User: A tryptophan sits on a strand of my target, a carboxypeptidase regulatory-like domain-containing protein from Bdellovibrionota, and a nanobody is modelled beside it.

Target: MKFVLFLLLFTLGAHASDSTIEGKVSIPADCSKKAMVWLSLDKENYKERLLLMHTEVPQGGTYRFYVKPGNYQVRASDESGCEFMKRVQVKGPQIENIQLVKK

Starting nanobody: QVQLQESGGGLVQAGGSLRLSCAASGNTSSVFEMGWYRQAPGKEREFVAGIDIGFKKNYADSVKGRFTISRDNAKNTVYLQMNSLKPEDTAVYYCAVRLGLGRLPTGTPDYWGQGTQVTVSS

Predicted structure:
């Protein structure tokens, strides 16, 4: 109920449209065949840092997240320990290709 | 709004193995970390193991090398493989879920399962 009320106040006073983060996922041959890609808020206080959305993506596949403008972390990991992280500032539709690397 | 259902507990001889499972249902879209705690009679509940959505794992020192945590994100299910069991491992094992990005055990769980008994006899 509080969340719905806050959304109504923001939508009535704000005209910012949703945007996208999307891209291609590249997974090296010595990693797994698929990766988990997820998005969180980029906040210093971890209580404000939330997991927003996630999706599994095979090698060479694509992902798309619908988000409001703001600061985010885009992450990907697979079961073998390959990973990717980037901090992104979203102002409009944006391409963020993901290249996992073996650690 | 997350429900957790453990399974796989039971009675086993020392040196034996058990595999625990915990399935999450309900509003699971924000489940970041899943893990296991345990509580022996007369003791405080203690952290055993955790695994986040990106497969990063954390273990209590007392179980490292014997227990392995794993996760199937498609099924929203976490597993605990318990090998080389000792009588000291006897406890009720609780599945736990954390929505925030802080790691267990530093971050507190948001939801708990009802628990499954593990009994290791000498």
């Amino acid at each position: 109920m509080k969340f719905v009320l806050f959304l109504l106040l923001f939508t009535l006073g704000a005209h910012a449209s949703d945007s996208t983060i999307e891209g291609k996922v590249s997974i090296p041959a010595d990693c797994s065949k698929k990766a988990m890609v997820w998005l969180s808020l980029d906040k210093e206080n971890y209580k404000e840092r939330l997991l927003l959305m996630h999706t599994e993506v095979p090698q060479g596949g694509t992902y798309r997240f619908y988000v409001k403008p703001g600061n985010y972390q885009v992450r990907a990991s697979d079961e073998s320990g390959c990973e990717f992280m980037k901090r992104v500032q979203v102002k409009g539709p944006q391409i963020e290709n993901i290249q996992l690397v073996k650690k | 709004q997350v429900q957790l259902q453990e399974s796989g507990g039971g009675l086993v001889q020392a040196g034996g193995s058990l595999r625990l499972s915990c399935a999450a249902s309900g509003n699971t879209s924000s489940v970041f970390e899943m893990g296991w705690y345990r509580q022996a009679p007369g003791k405080e509940r203690e952290f055993v193991a955790g695994i986040d959505i990106g497969f990063k794992k954390n273990y209590a020192d007392s179980v490292k090398g014997r227990f392995t945590i794993s996760r199937d994100n498609a099924k929203n299910t976490v597993y605990l493989q318990m090998n080389s069991l000792k009588p000291e491992d006897t406890a009720v094992y609780y599945c736990a879920v954390r929505l925030g990005l802080g790691r267990l055990p530093t971050g507190t769980p948001d939801y708990w399962g009802q628990g499954t008994q593990v009994t290791v006899s000498s």

How do the two meet?

Advisor: Nanobody I53, in CDR2, rests against that tryptophan, target W38, along with M36 and H54. Nanobody F55 lies against target D78 and E79, L101 against R49 and L50, and framework N73 against M36, while S29 makes a backbone hydrogen bond to H54. Numbering is sequential along each chain. All structures and binding effects here come from prediction, not laboratory measurement.

User: What does G54W do in the nanobody's CDR2?

Advisor: Predicted affinity decreases sharply. Glycine only grazes target W38, S77 and D78, and the mutant has no reliable binding position. There may be no room for a side chain.

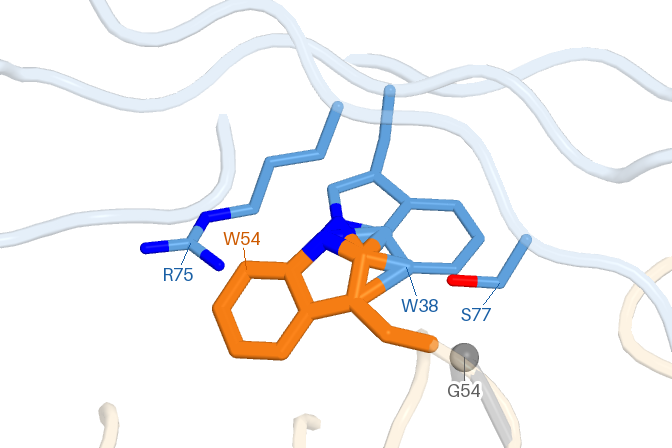
G54W near target W38, R75 and S77, with the old side chain gray, the new one orange and target residues blue. The close-ups each come from a single predicted structure, whose polar contacts are dashed; some don't hold up in repeat predictions, and the text doesn't count them.

User: And L99S+G100S+L101M, in CDR3?

Advisor: This mutant comes out ahead and becomes the current lead. Nanobody positions 99 and 100 had no steady contacts; now S99 hydrogen-bonds to target L51, backbone to backbone, and S100 touches K47. M101 keeps the R49 contact, adds a backbone bond to it and trades L50 for R75. Backbone pairing plausibly anchors the loop, though no single substitution can be credited.

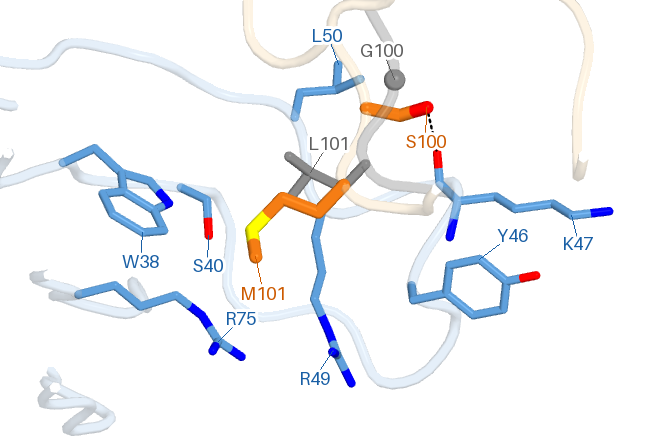
L101M and G100S near target Y46, K47, R49, L50 and R75.

User: What about I53R+F55Y in CDR2?

Advisor: It is predicted to destabilize the complex severely. Nanobody I53 sat on target M36, W38 and H54, and F55 on D78 and E79; now no dependable arrangement emerges. Arginine may suit that largely nonpolar patch poorly, but tyrosine could contribute.

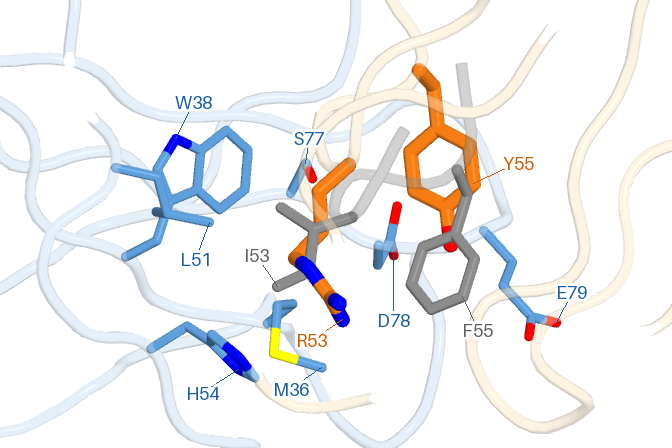
F55Y and I53R near target M36, W38, H54, D78 and E79.

User: S29Y+S100F, in CDR1 and CDR3?

Advisor: Predicted affinity is essentially unchanged, so the current lead stays. Y29 makes a backbone bond to target H54, which serine only brushes in the current lead, and F100 adds L50 to the K47 contact. Both rings fit without net benefit.

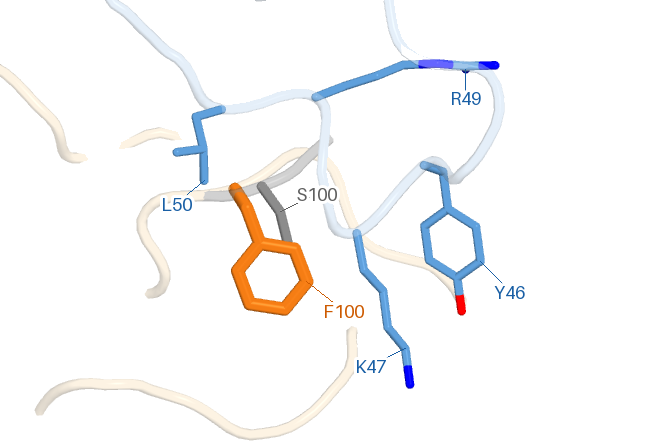
S100F near target K47 and L50.

User: How does S30G+G54E fare?

Advisor: It falls far behind in the prediction. Nanobody S30, in CDR1, skimmed target L51, and G54 skimmed W38, S77 and D78; the mutant cannot be placed with confidence. Crowding at 54 would fit, although glycine at 30 could also loosen CDR1.

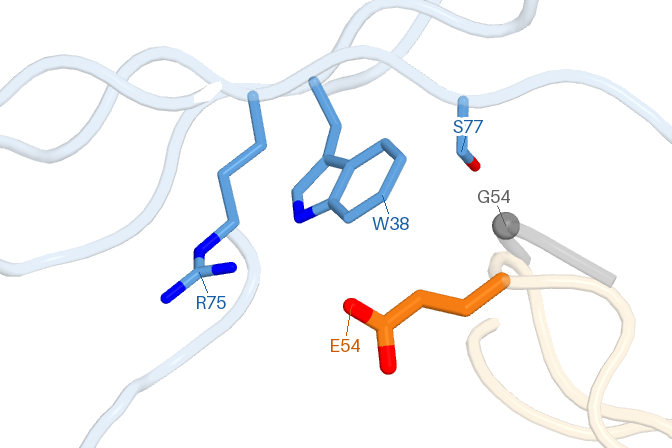
G54E near target W38, R75 and S77.

User: Next is I53R+F55K+S100Y.

Advisor: Predicted affinity drops steeply, and the binding position becomes uncertain. Lysine might seem a match for target D78 and E79, but the mutant gives up both the aromatic ring there and the isoleucine on W38. Tyrosine's effect beside K47 cannot be separated out.

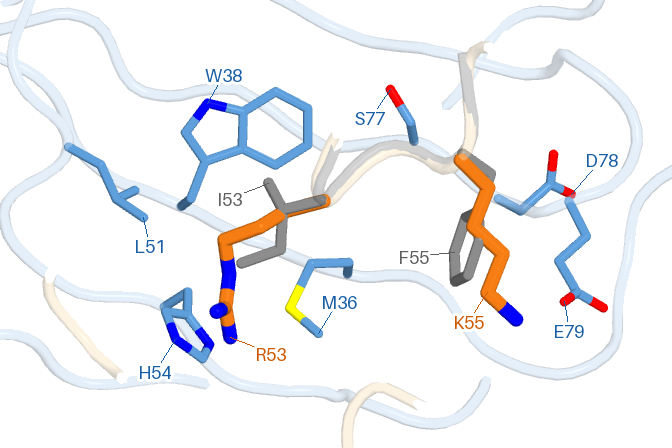
I53R and F55K, laid onto the earlier design's pose, near target M36, W38, H54, D78 and E79.

User: What happens with G54K+M101D?

Advisor: Strong destabilization is predicted, with no trustworthy placement. Nanobody 54 again acquires a side chain beside target W38. Aspartate could in principle pair with target R49 or R75, but it lacks the long nonpolar chain that methionine laid against them.

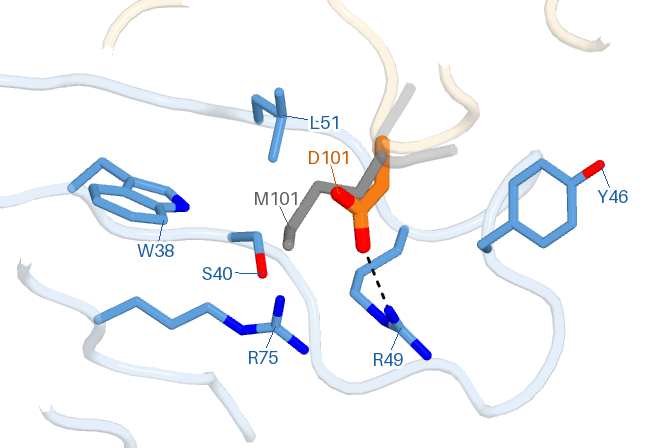
M101D near target W38, R49 and R75.

User: And S29T+G102D, in CDR1 and CDR3?

Advisor: Predicted affinity increases, making this the current lead. T29 lightly touches target L51, L52 and H54, as serine did, plus M53. Where G102 grazed target Y46, D102 settles against Y46 and K47. An acid beside that lysine is plausibly helpful, though the substitutions are not tested separately.

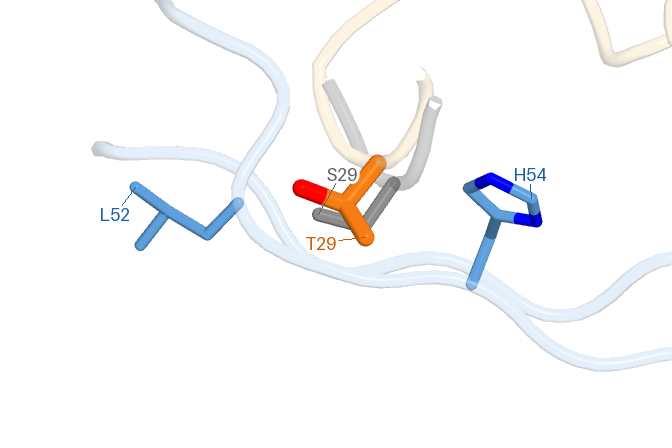
S29T near target L52 and H54.

User: What about I53E+S99A?

Advisor: The mutant comes out far behind, with no convincing docking. Alanine could in principle keep the backbone bond from nanobody 99 to target L51, so I suspect the charge replacing isoleucine against M36 and W38.

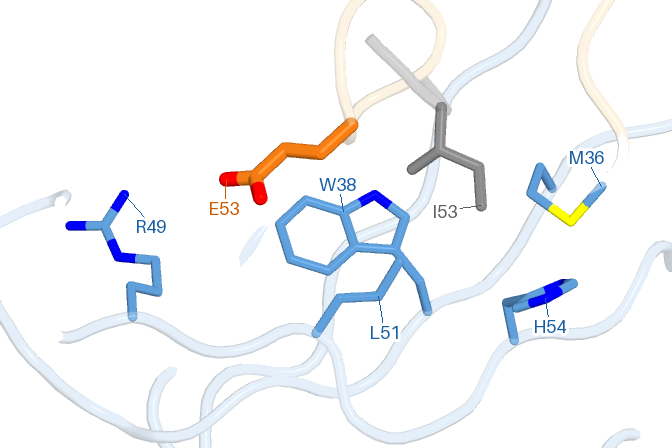
I53E near target M36, W38 and H54.

User: F32V alone, in CDR1?

Advisor: Predicted affinity decreases greatly. Phenylalanine touches target W38 and L51, whereas valine reaches only L51. Nanobody M101 also loses target R75, and a new backbone bond from G54 to target S77 does not compensate. The ring probably fills space that valine cannot.

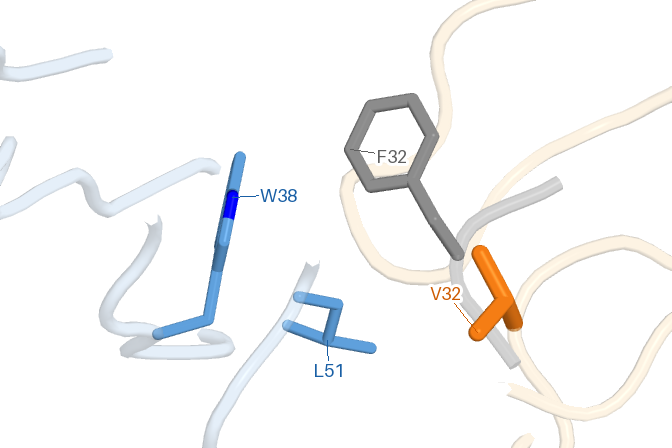
F32V near target W38 and L51.

User: How about I53R+S100R?

Advisor: It is predicted to destabilize the complex badly, leaving its geometry unresolved. Isoleucine is again gone from target M36, W38 and H54, and arginine at nanobody 100 may be repelled by target K47.

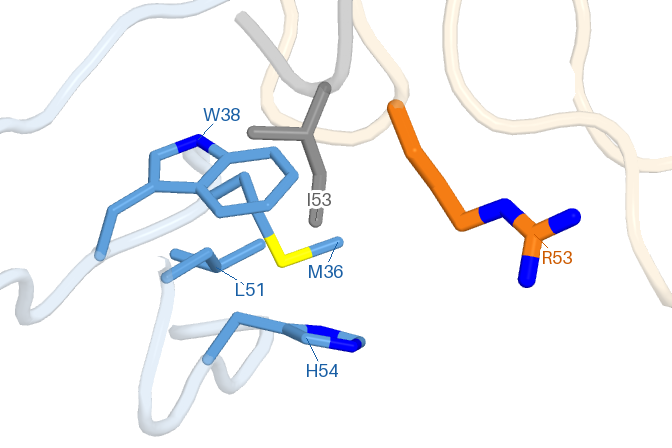
I53R near target M36, W38 and H54.

User: And F55V+S100I?

Advisor: Predicted affinity falls a long way, and no firm placement remains. Valine offers less surface to target D78 and E79 than phenylalanine. Branched isoleucine might also strain the loop beside target K47, so either could be responsible.

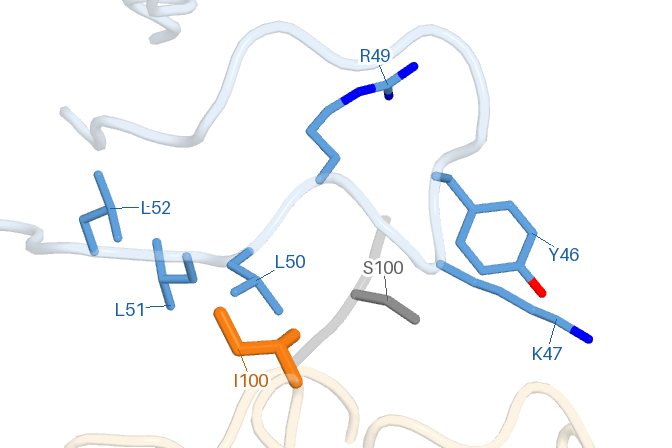
S100I near target K47 and L50.

User: What does T29I do?

Advisor: It lands far behind in the prediction. Threonine brushed target L51 through H54, and the isoleucine mutant has no reliable position. Size alone seems unlikely to be the cause, since tyrosine was tolerated; the contacts leave this unexplained.

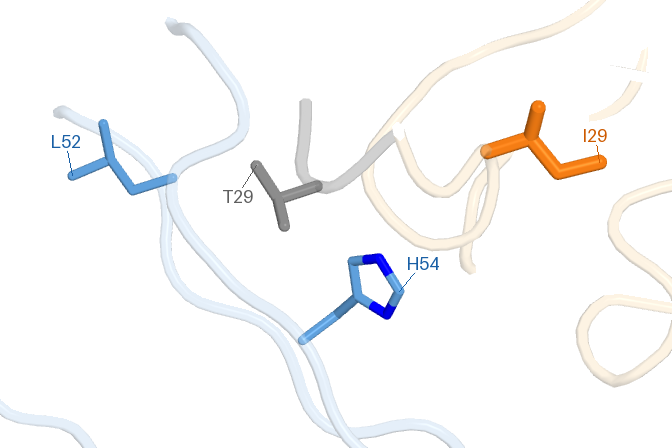
T29I, laid onto the earlier design's pose, near target L52 and H54.

User: V31Y+M101L+D102I, across CDR1 and CDR3?

Advisor: Predicted affinity decreases. Y31 loses valine's faint contact with target L51. L101 touches target R49, L50 and L51, but lacks methionine's R75 contact and backbone bonds to Y46 and R49. I102 keeps K47 and loses Y46. Weaker anchoring of CDR3 may outweigh the added nonpolar contact.

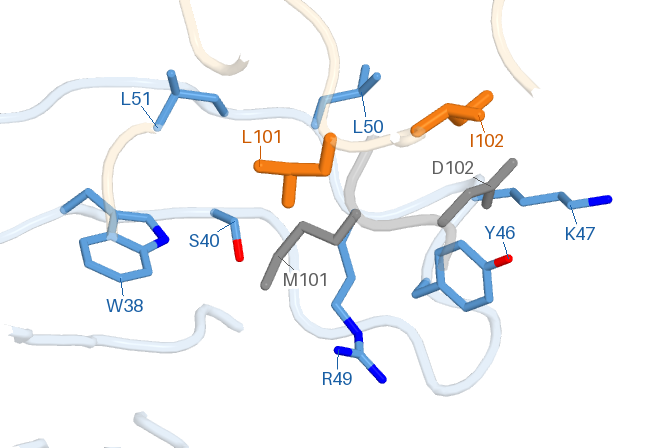
M101L and D102I near target Y46, K47, R49, L50 and L51.

User: What about R98K in CDR3?

Advisor: It is predicted to stabilize the complex and becomes the current lead. Neither arginine nor lysine steadily touches the target, so contacts do not explain the gain. An effect on loop shape is possible.

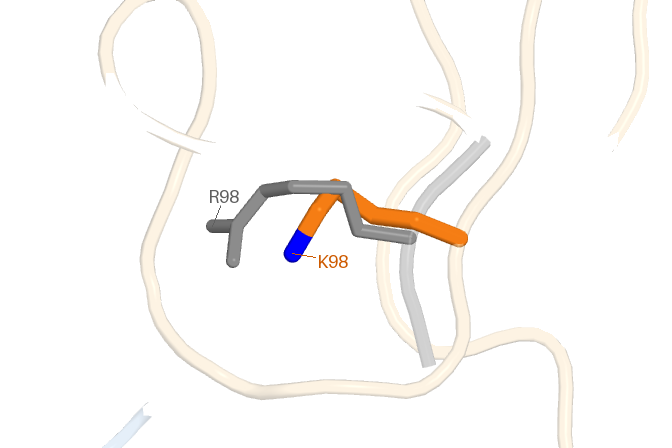
R98K, with no target residue close enough to be drawn.

User: And T29H?

Advisor: It comes out about level and is not kept. Histidine makes a backbone bond to target H54 where threonine only brushed it. As with tyrosine, that bond brings no evident advantage.

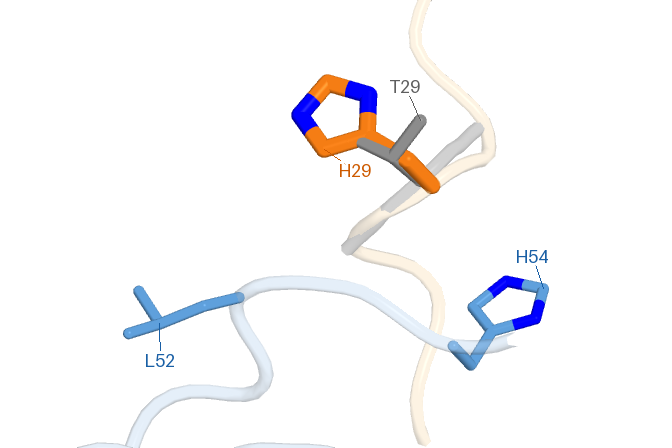
T29H near target L52 and H54.

User: How does F32V fare in the current lead?

Advisor: Again predicted affinity decreases sharply. Both residues touch target L51, but CDR3 loses its backbone bonds from S99 to target L51 and from M101 to Y46, plus the contact of S100 with K47. Nanobody F55 gains target S77. The ring may therefore also support CDR3.

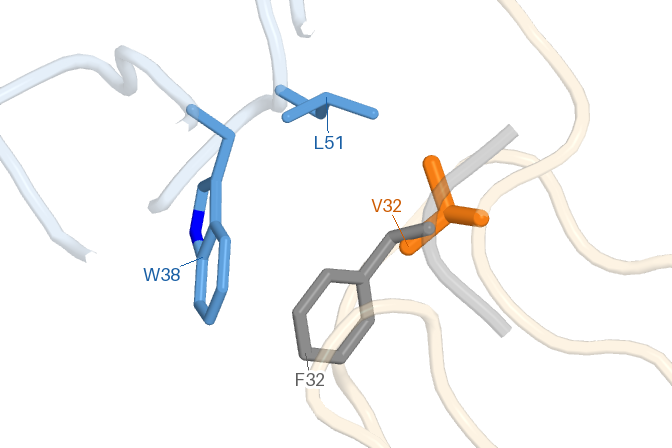
F32V near target W38 and L51.

User: And V31I next door?

Advisor: The prediction puts it far behind. Either residue just grazes target L51, yet the nanobody shifts and loses those same CDR3 contacts, while F55 gains target S77 and S100 gains L51. Even slight extra bulk here seems to disturb the alignment.

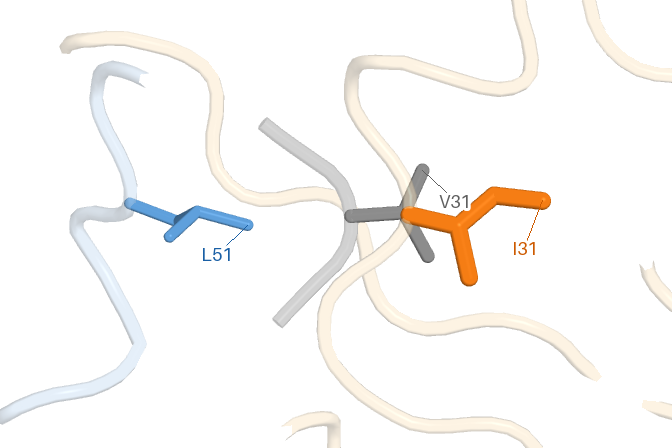
V31I near target L51.

User: What does S30Q+F55W do?

Advisor: Predicted affinity increases, and this becomes the current lead. Q30 lies against target L51 and L52, where serine only skimmed L51. W55 keeps target D78 and E79 and extends to M36. Both larger side chains plausibly cover more surface, though their shares are unknown.

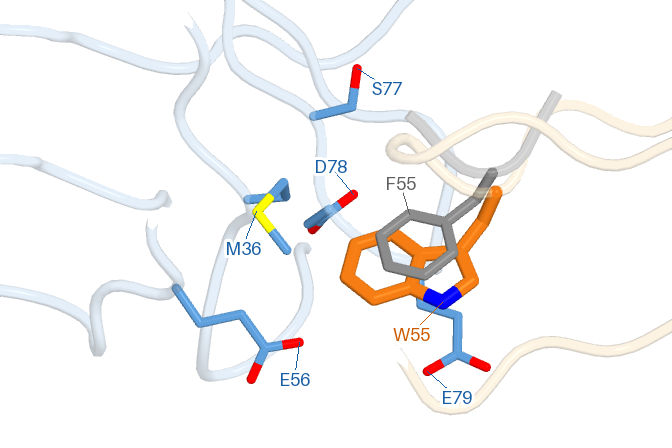
F55W near target M36, D78 and E79.

User: Which design is best overall?

Advisor: That last mutant, which carries S29T+S30Q+F55W+R98K+L99S+G100S+L101M+G102D. It comes out far ahead of the start, with a confidently predicted interface.

Its sequence: QVQLQESGGGLVQAGGSLRLSCAASGNTTQVFEMGWYRQAPGKEREFVAGIDIGWKKNYADSVKGRFTISRDNAKNTVYLQMNSLKPEDTAVYYCAVKSSMDRLPTGTPDYWGQGTQVTVSS

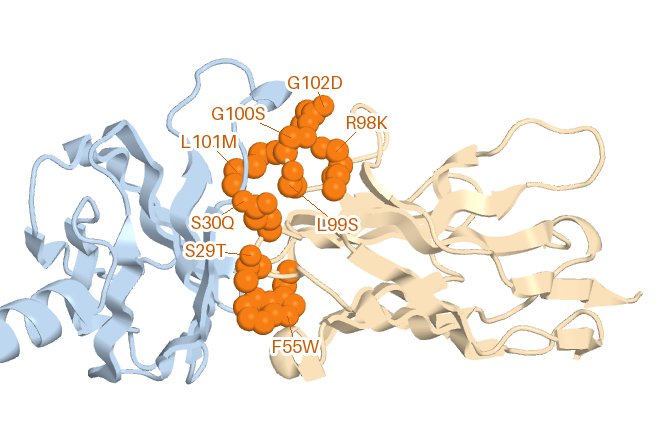
The whole final complex, target pale blue and nanobody pale orange, with side chains that differ from the start as orange spheres.

User: So what does this target want from a binder?

Advisor: The predictions favor nonpolar cover for the strands around target M36 and W38: isoleucine at nanobody 53, phenylalanine at 32 and a large aromatic at 55, reaching D78 and E79. They also favor a CDR3 whose backbone pairs with target Y46, R49 and L51, here with serines at 99 and 100, methionine at 101 and aspartate at 102 beside target K47. Glutamine at 30 suits target L51 and L52, and lysine is preferred to arginine at 98.

They argue against any side chain at 54, charge at 53, a smaller residue at 32, anything larger than valine at 31 and isoleucine at 29. The evidence on 53, and much of that on 54 and 55, comes from combined substitutions and is less certain.